The surface of methionine--tRNA ligase that this antibody Fv covers is built mostly from strands and loops. Charged and polar side chains project from the strands, beside a short glycine-containing turn, a proline-rich loop and the edge of a helix. All structures and effects described here come from a model that predicts structure, and none rests on a binding measurement.

Target: MERINYEDFKKVNLKIATIRSAINIDKSKNLIKLQIDLGTEERQILAGIKQYYKPEDLVGKQIVVVTNLKPATLMGEKSDGMLLAADIDGEPILLNLDKPVPPGTEVK

Starting design: VH: QVQLVQSGAEVKKPGASVKVSCKAFGYDFYLHTAHWVRQAPGQGLEWVGWIRGYNGITNYAQKFQGRVTMTRDTSISTAYMELSRLRSDDTAVYYCARQNITTYGLDIWGQGTMVTVSS VL: DIQMTQSPSSVSASVGDRVTIACRASESIGNLVNWYQQRPGKAPQLLIYAASFLQSGVPSRFSGSGSGTDFTLTINSLQPEDFATYYCQQSKNYIWTFGGGTKLEIK

Modelled complex:
């Protein structure tokens, strides 16, 4: 397993976001459209969690987001970030905080 | 037990300033955003702005830019709103409210502070 | 700023009626709408967040729906205590705005 330098890890910007809204993308079997608050800005991201999470269970959840990925377009929708989840054989399990924090809190 | 308690009514002359306080009880003020909303007599709700407890960052409605200043003192869990160069149409009840961390609704409101601006 | 337009400005109804209040945003806001009830002489109270989610303690006769620009608050089986003014409020970005309000009066 190749090791990375700490400076390489620091290139990845991780922040806590609060999910403000979640909407199924009807034409997608896997994607949920999320509006998230990153503390100093709000963004849209897409997440491949539709098979495992209902939108109503996501509102208000705090998630770990990679904030400095190049934007992507999926199913005609813009995604400006990526949530992190534990992956068990392709099933995403969302990470939780043990208590709420202000949106935009750094993860390091 | 969770509540917001505001300072008492104020009577001011045009051109003066007013500073209203809002003290939080029963929740972690530092982790929350406090909002200010006013209501002129017989009128609807008008959003003034907000301040974040943990870093003091503010956002104001355009109408109030340059006249409103929001501050807070986290050591006493208190938010403040100061409105300067008062006019008679600033006569209103001024509410503070807590933004819920997870729902982003204004779920706890202060009792309101009447500010009357008259000659 | 995003403008929120409520209609009607007032409505008269009887106990037991179903009442629907509309709110329109000047641009798409997804489902980032809250609804508030304000009884005479009282501070507002949160009813609905994110267009359709009931705040804790709010009776199930209240419901919200809509997305994009058009939103509704519905009260099924109106009760005497529902006599109040109702406001929608958008929270899409960091600058929030309220609708003009809808006064609900008993016939």
């Amino acid at each position: 397993m190749e090791r990375i330098n700490y400076e390489d890890f620091k290139k990845v910007n991780l922040k806590i976001a609060t999910i403000r809204s979640a909407i199924n993308i009807d034409k997608s079997k896997n994607l949920i459209k999320l509006q998230i608050d990153l503390g100093t800005e709000e963004r849209q991201i897409l997440a491949g969690i539709k098979q495992y999470y209902k939108p109503e269970d996501l509102v208000g959840k705090q998630i770990v987001v990679v904030t400095n990925l190049k934007p992507a377009t999926l199913m005609g929708e813009k995604s400006d970030g990526m949530l992190l989840a534990a992956d068990i054989d392709g099933e995403p399990i969302l990470l939780n905080l043990d208590k709420p924090v202000p949106p935009g809190t750094e993860v390091k | 037990q969770v509540q917001l308690v505001q300072s008492g009514a104020e009577v001011k002359k045009p051109g003066a300033s007013v500073k209203v306080s809002c003290k939080a009880f029963g929740y972690d003020f530092y982790l929350h955003t406090a909002h200010w909303v006013r209501q002129a007599p017989g009128q609807g709700l008008e959003w003034v702005g907000w301040i974040r407890g943990y870093n003091g960052i503010t956002n104001y409605a355009q109408k109030f830019q340059g006249r409103v200043t929001m501050t807070r003192d986290t050591s006493i869990s208190t938010a403040y709103m100061e409105l300067s160069r008062l006019r008679s149409d600033d006569t209103a009840v001024y509410y503070c409210a807590r933004q819920n961390i997870t729902t982003y609704g204004l779920d706890i409101w202060g009792q309101g502070t009447m500010v009357t601006v008259s000659s | 700023d995003i403008q929120m337009t409520q209609s009607p400005s007032s409505v008269s109804a009887s106990v037991g009626d179903r009442v629907t209040i509309a709110c329109r945003a000047s641009e798409s806001i997804g489902n980032l709408v809250n609804w508030y009830q304000q009884r005479p002489g009282k501070a507002p109270q949160l009813l609905i967040y994110a267009a359709s989610f009931l705040q804790s303690g709010v009776p199930s006769r209240f419901s919200g729906s809509g997305s994009g620009t058009d939103f509704t608050l519905t009260i099924n089986s109106l009760q005497p205590e529902d006599f109040a003014t109702y406001y929608c409020q958008q929270s899409k970005n960091y600058i929030w705005t309220f609708g003009g309000g809808t006064k609900l009066e008993i016939k």

Residues are numbered sequentially along each chain, not by an antibody scheme. Each step makes one substitution in the working design, the best variant up to that point.

## Step 1: Heavy-chain Y104 to M

Heavy-chain Y104, in CDR-H3, lies against target T18, R20 and D37 and hydrogen-bonds to D37. The substitution is Y to M at position 104.

The predicted effect is negative, so tyrosine stays. The variant cannot be placed reliably on the target, but the likely cost is the loss of both a broad ring and a hydroxyl suited to aspartate.

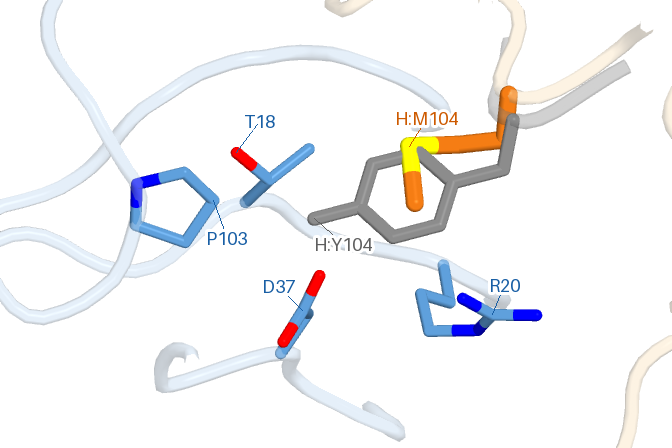
Y to M at heavy-chain position 104, with the old side chain in gray, the new one in orange, and target T18, R20 and D37 in blue. Only one of the repeated predictions is pictured each time, with dashes for its possible hydrogen bonds; the discussion ignores those that don't recur across predictions.

## Step 2: Heavy-chain Y104 to R

Y to R at position 104 puts a positive charge in place of the ring that meets target T18, R20 and D37.

This is predicted to diminish binding and is set aside. The pose is too uncertain to assign contacts. Arginine could in principle pair with D37, but may be repelled by the neighboring R20.

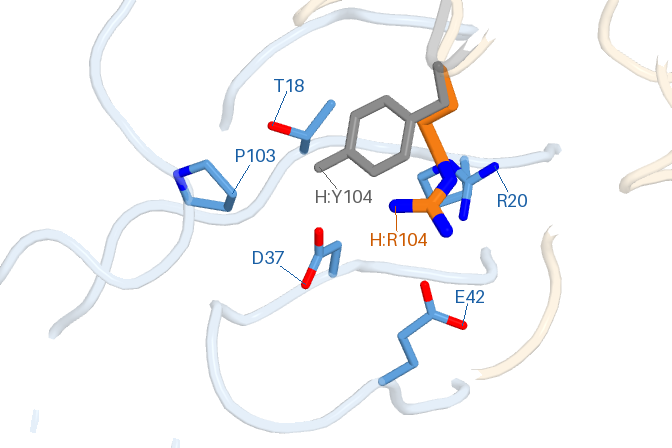
Y to R at heavy-chain position 104, overlaid on the earlier design's pose near target T18, R20 and D37.

## Step 3: Light-chain N31 to Q

In CDR-L1, light-chain N31 only grazes target S21. N to Q at position 31 lengthens the side chain by one methylene.

The substitution is predicted to boost binding greatly and enters the working design. Q31 rests against target S21 and I23, and light-chain N93 gains a backbone hydrogen bond to target E42. The longer reach appears to outweigh two losses: the hydrogen bond from heavy-chain Y54 to the target P103 backbone, and the contact of heavy-chain I101 with target P100.

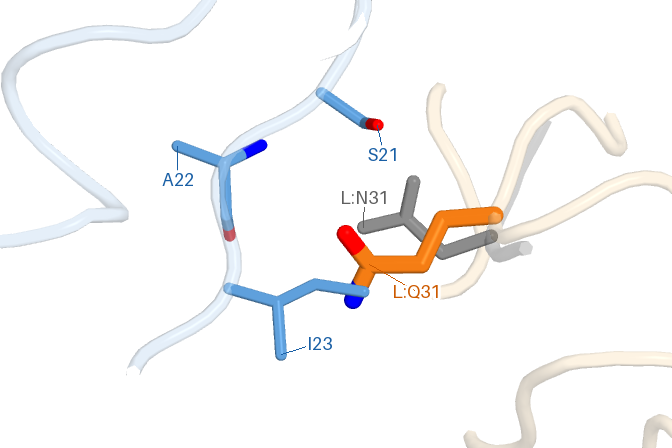
N to Q at light-chain position 31, with target S21, A22 and I23.

## Step 4: Heavy-chain R52 to T

Heavy-chain R52, in CDR-H2, touches target G39 and hydrogen-bonds to its backbone. The substitution is R to T at position 52.

It is predicted to be harmful, and arginine remains. Threonine makes no lasting target contact, probably because it is too short. Light-chain Y94 also loses its packing against target G39 and its bond to the T40 backbone, although heavy-chain I101 picks up target P100 and V101.

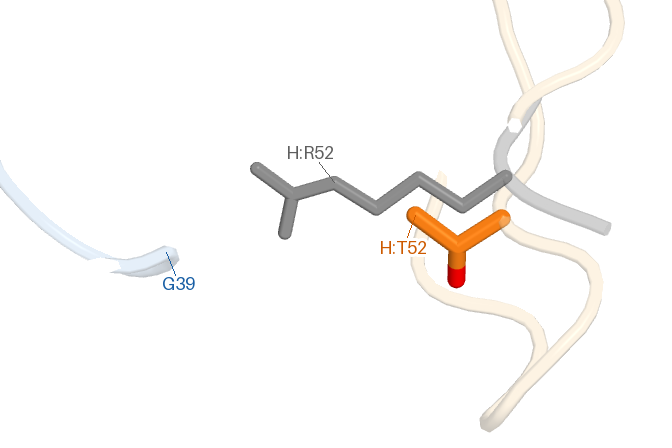
R to T at heavy-chain position 52, with target G39.

## Step 5: Heavy-chain Y104 to R, with light-chain Q31

Y to R at position 104 is now made in the design carrying light-chain Q31, where the tyrosine still contacts target T18, R20 and D37.

The predicted effect is strongly negative, and no dependable pose emerges. The light-chain gains apparently cannot make up for the tyrosine, which is retained.

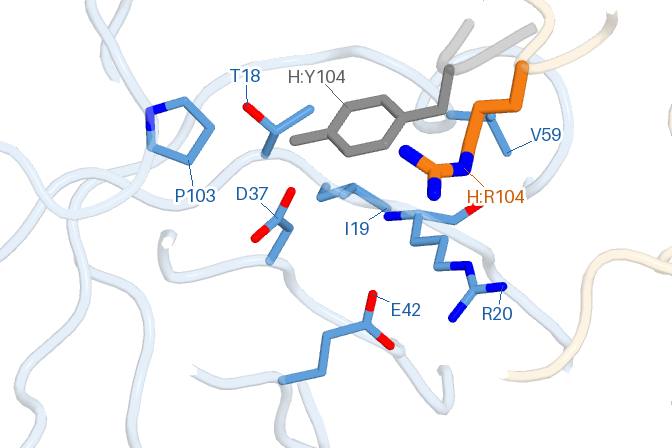
Y to R at heavy-chain position 104, among target residues including T18, R20, D37 and E42.

## Step 6: Heavy-chain R52 to L

R to L at position 52 replaces the arginine bonded to the target G39 backbone with a nonpolar side chain.

Leucine is predicted to diminish binding sharply and is dropped. It merely brushes target P102, while heavy-chain I101 gains contact with target P100. Taken with threonine, this suggests that the position needs a long hydrogen-bond donor.

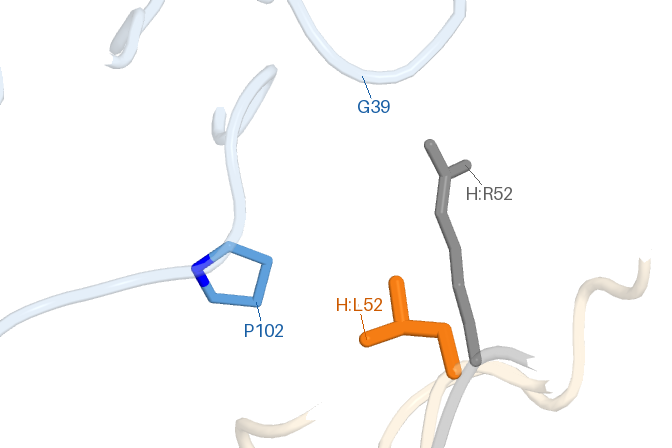
R to L at heavy-chain position 52, with target G39 and P102.

## Step 7: Light-chain V33 to L

Light-chain V33, in CDR-L1, has no consistent contact with the target. The substitution is V to L at position 33.

It is predicted to be harmless but brings no clear gain, so valine stays. Leucine does not engage the target either, which probably explains the neutral result.

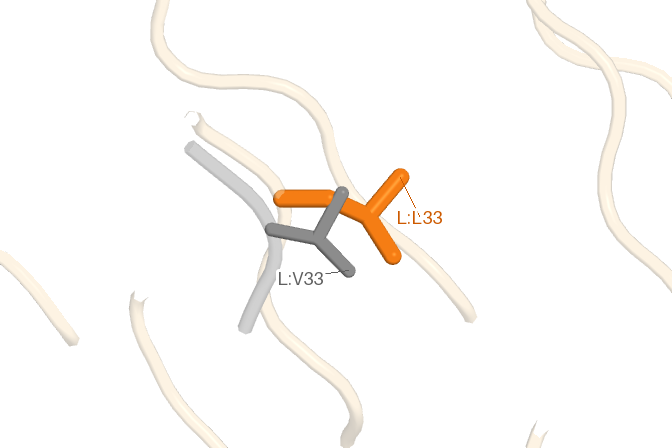
V to L at light-chain position 33, with no target residue near enough to show.

## Step 8: Heavy-chain Y54 to W

Heavy-chain Y54, in CDR-H2, sits against target P102. Y to W at position 54 enlarges its aromatic surface.

The predicted effect is positive, and W54 is carried forward. The indole covers both target P102 and P103. Proline rings pack well against aromatic faces, and the wider face plausibly suits two consecutive prolines.

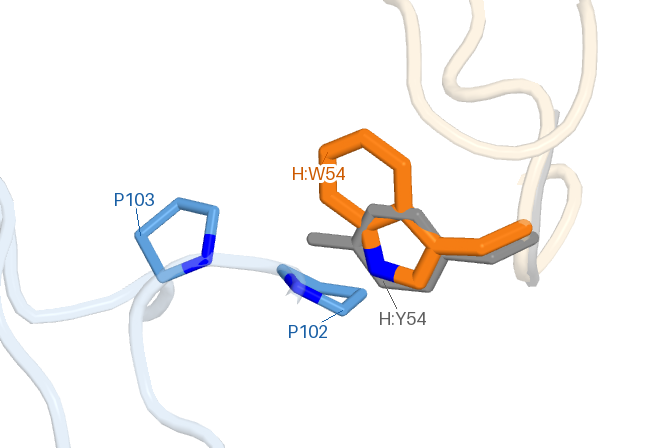
Y to W at heavy-chain position 54, with target P102 and P103.

## Step 9: Light-chain Y94 to V

In CDR-L3, light-chain Y94 lies along target D37, T40, E41 and E42, hydrogen-bonding to D37 and to the backbones of G39, T40 and E41. The substitution is Y to V at position 94.

Valine is predicted to be very harmful and is rejected. The variant has no trustworthy pose, but a short nonpolar side chain is unlikely to sustain this polar network around the turn.

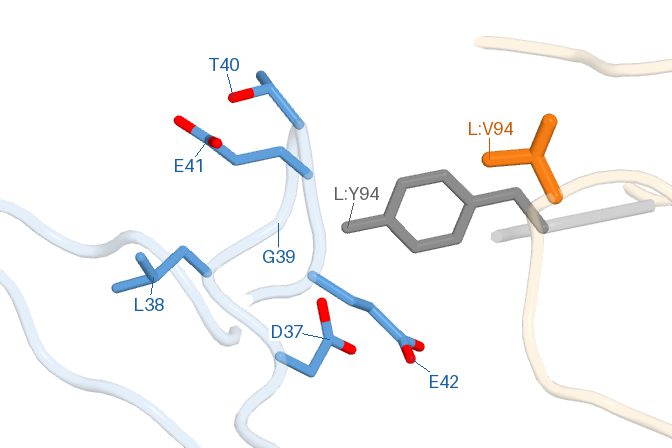
Y to V at light-chain position 94, with target D37 through E42.

## Step 10: Light-chain S91 to M

Light-chain S91, also in CDR-L3, hydrogen-bonds to target R20 through both backbone and side chain. S to M at position 91 trades its hydroxyl for a longer thioether.

The change is predicted to diminish binding, so serine is kept. Methionine only skims target R20 and E42, and both bonds disappear. Its bulk may hold R20 away from the binder's backbone.

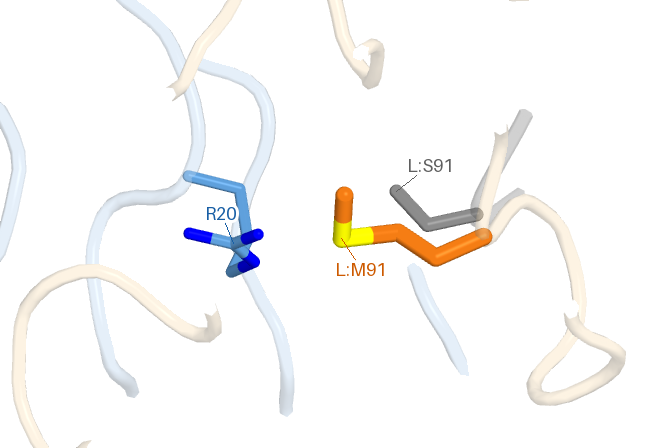
S to M at light-chain position 91, with target R20.

## Step 11: Light-chain F53 to K

Light-chain F53, in CDR-L2, leans on target E56 in the helix and on V59. The substitution is F to K at position 53.

Its predicted effect is negative, leaving phenylalanine in place. Lysine hydrogen-bonds to the E56 backbone instead of pairing with the carboxylate. Light-chain Q31 loses target I23, while heavy-chain T102 gains target P100. The ring's packing seems worth more than the new bond.

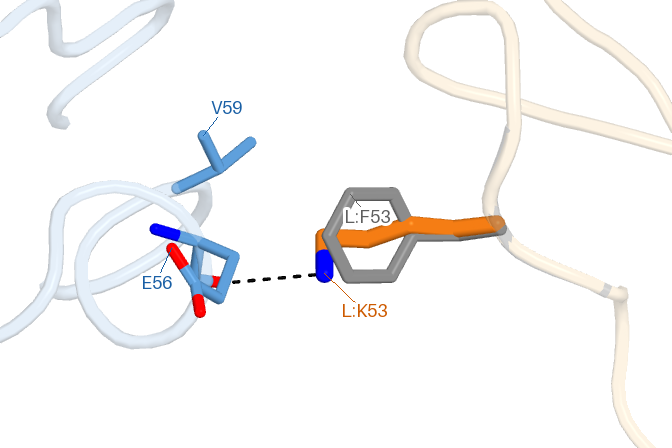
F to K at light-chain position 53, with the old binder overlaid on the new pose beside target E56 and V59.

## Step 12: Light-chain G30 to F

Light-chain G30, in CDR-L1, makes no regular target contact. G to F at position 30 adds an aromatic side chain.

This is predicted to be helpful and joins the working design. F30 settles against target Q35. Next to it, light-chain Q31 gives up target I23 but forms hydrogen bonds to S21 and the A22 backbone. Both the added surface and the neighbor's new bonds may contribute.

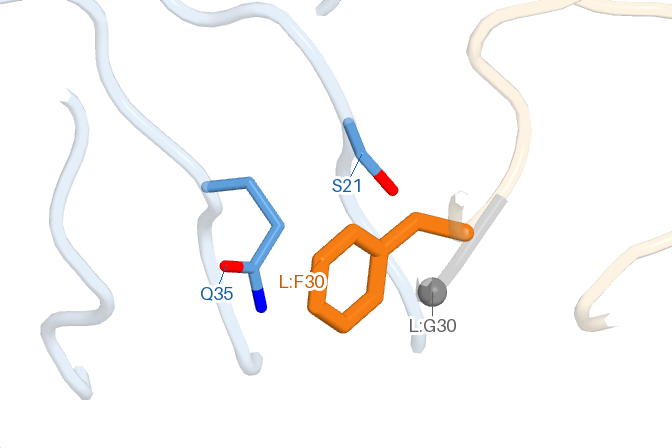
G to F at light-chain position 30, with target S21 and Q35.

## Step 13: Heavy-chain T102 to L

In CDR-H3, heavy-chain T102 contacts target G60. The substitution is T to L at position 102.

Leucine is predicted to boost binding and is adopted. It keeps G60 and extends to target Q62 and P100, while heavy-chain I101 adds target V101. The larger nonpolar group probably fills the space between strand and proline-rich loop more completely.

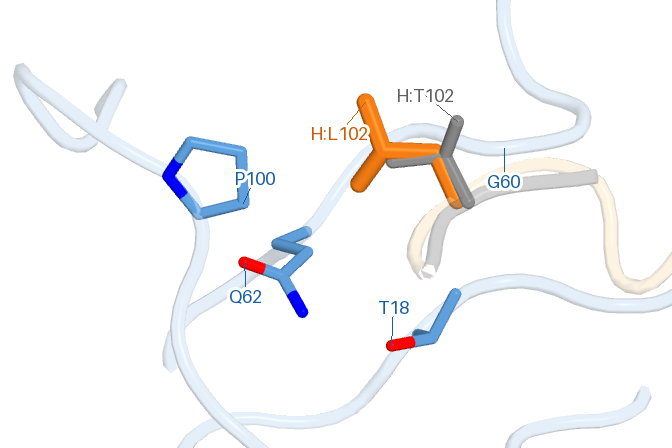
T to L at heavy-chain position 102, with target G60, Q62 and P100.

## Step 14: Heavy-chain I101 to W

Heavy-chain I101, in CDR-H3, now fits against target P100 and V101. I to W at position 101 introduces a bulky ring system.

The predicted effect is strongly negative, and isoleucine stays. W101 instead meets target P102 and P103, where heavy-chain W54 already sits. Heavy-chain W54, R52 and L102 lose their packing against target P103, G39 and G60, respectively, suggesting that the new indole crowds its neighbors.

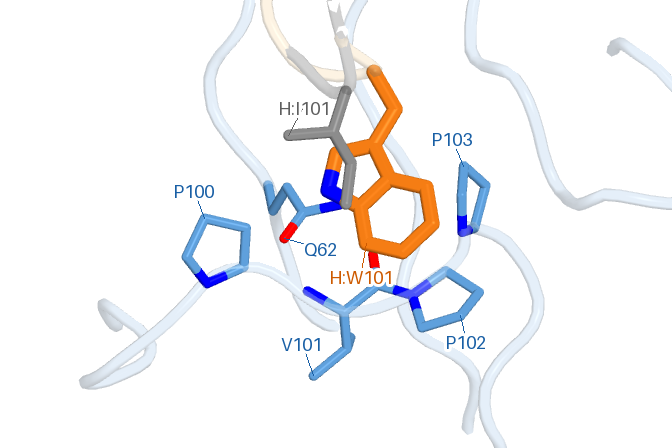
I to W at heavy-chain position 101, with target Q62 and P100 through P103.

## Step 15: Light-chain L32 to I

Light-chain L32, in CDR-L1, rests on target R20. L to I at position 32 moves the branch point of the side chain.

The predicted effect is about neutral, and leucine is retained. Isoleucine still touches R20, which may be enough here. Heavy-chain L102 loses target G60 and light-chain S91 loses its backbone bond to R20; the contacts do not explain why this costs so little.

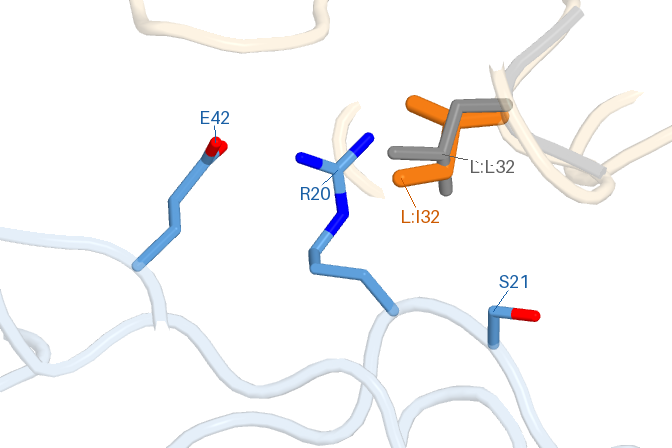
L to I at light-chain position 32, with target R20, S21 and E42.

## The resulting design

The best design carries light-chain F30 and Q31 with heavy-chain W54 and L102. It is predicted to bind far better than the start, through a confidently modeled interface.

Final design: VH: QVQLVQSGAEVKKPGASVKVSCKAFGYDFYLHTAHWVRQAPGQGLEWVGWIRGWNGITNYAQKFQGRVTMTRDTSISTAYMELSRLRSDDTAVYYCARQNILTYGLDIWGQGTMVTVSS VL: DIQMTQSPSSVSASVGDRVTIACRASESIFQLVNWYQQRPGKAPQLLIYAASFLQSGVPSRFSGSGSGTDFTLTINSLQPEDFATYYCQQSKNYIWTFGGGTKLEIK

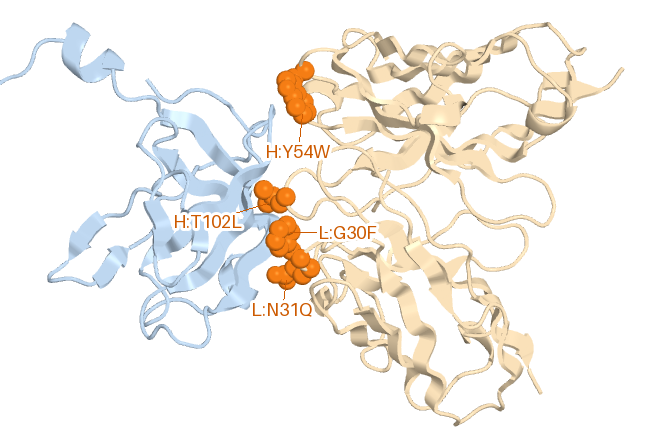
The final complex, with the target in pale blue, the binder in pale orange and the substituted side chains as orange spheres.

The predictions favor a polar center built around target R20, D37 and the turn at G39. Tyrosines at heavy-chain 104 and light-chain 94 supply both packing and hydrogen bonds to D37. A long donor, heavy-chain R52, reaches the G39 backbone, while the small light-chain S91 bonds to R20 alongside leucine or isoleucine at light-chain 32.

Around this center, they favor added reach and fitted surface: glutamine at light-chain 31 for target S21 and A22, phenylalanine at light-chain 30 for Q35, and another at light-chain 53 for E56 and V59. The target's proline-rich loop suits a broad aromatic at heavy-chain 54 and medium-sized aliphatic residues at heavy-chain 101 and 102.

They disfavor giving up either central tyrosine, shortening heavy-chain R52, and placing bulky groups at light-chain 91 or heavy-chain 101. They also argue against swapping the ring at heavy-chain 104 or light-chain 53 for a positive charge merely because an acidic target residue lies nearby.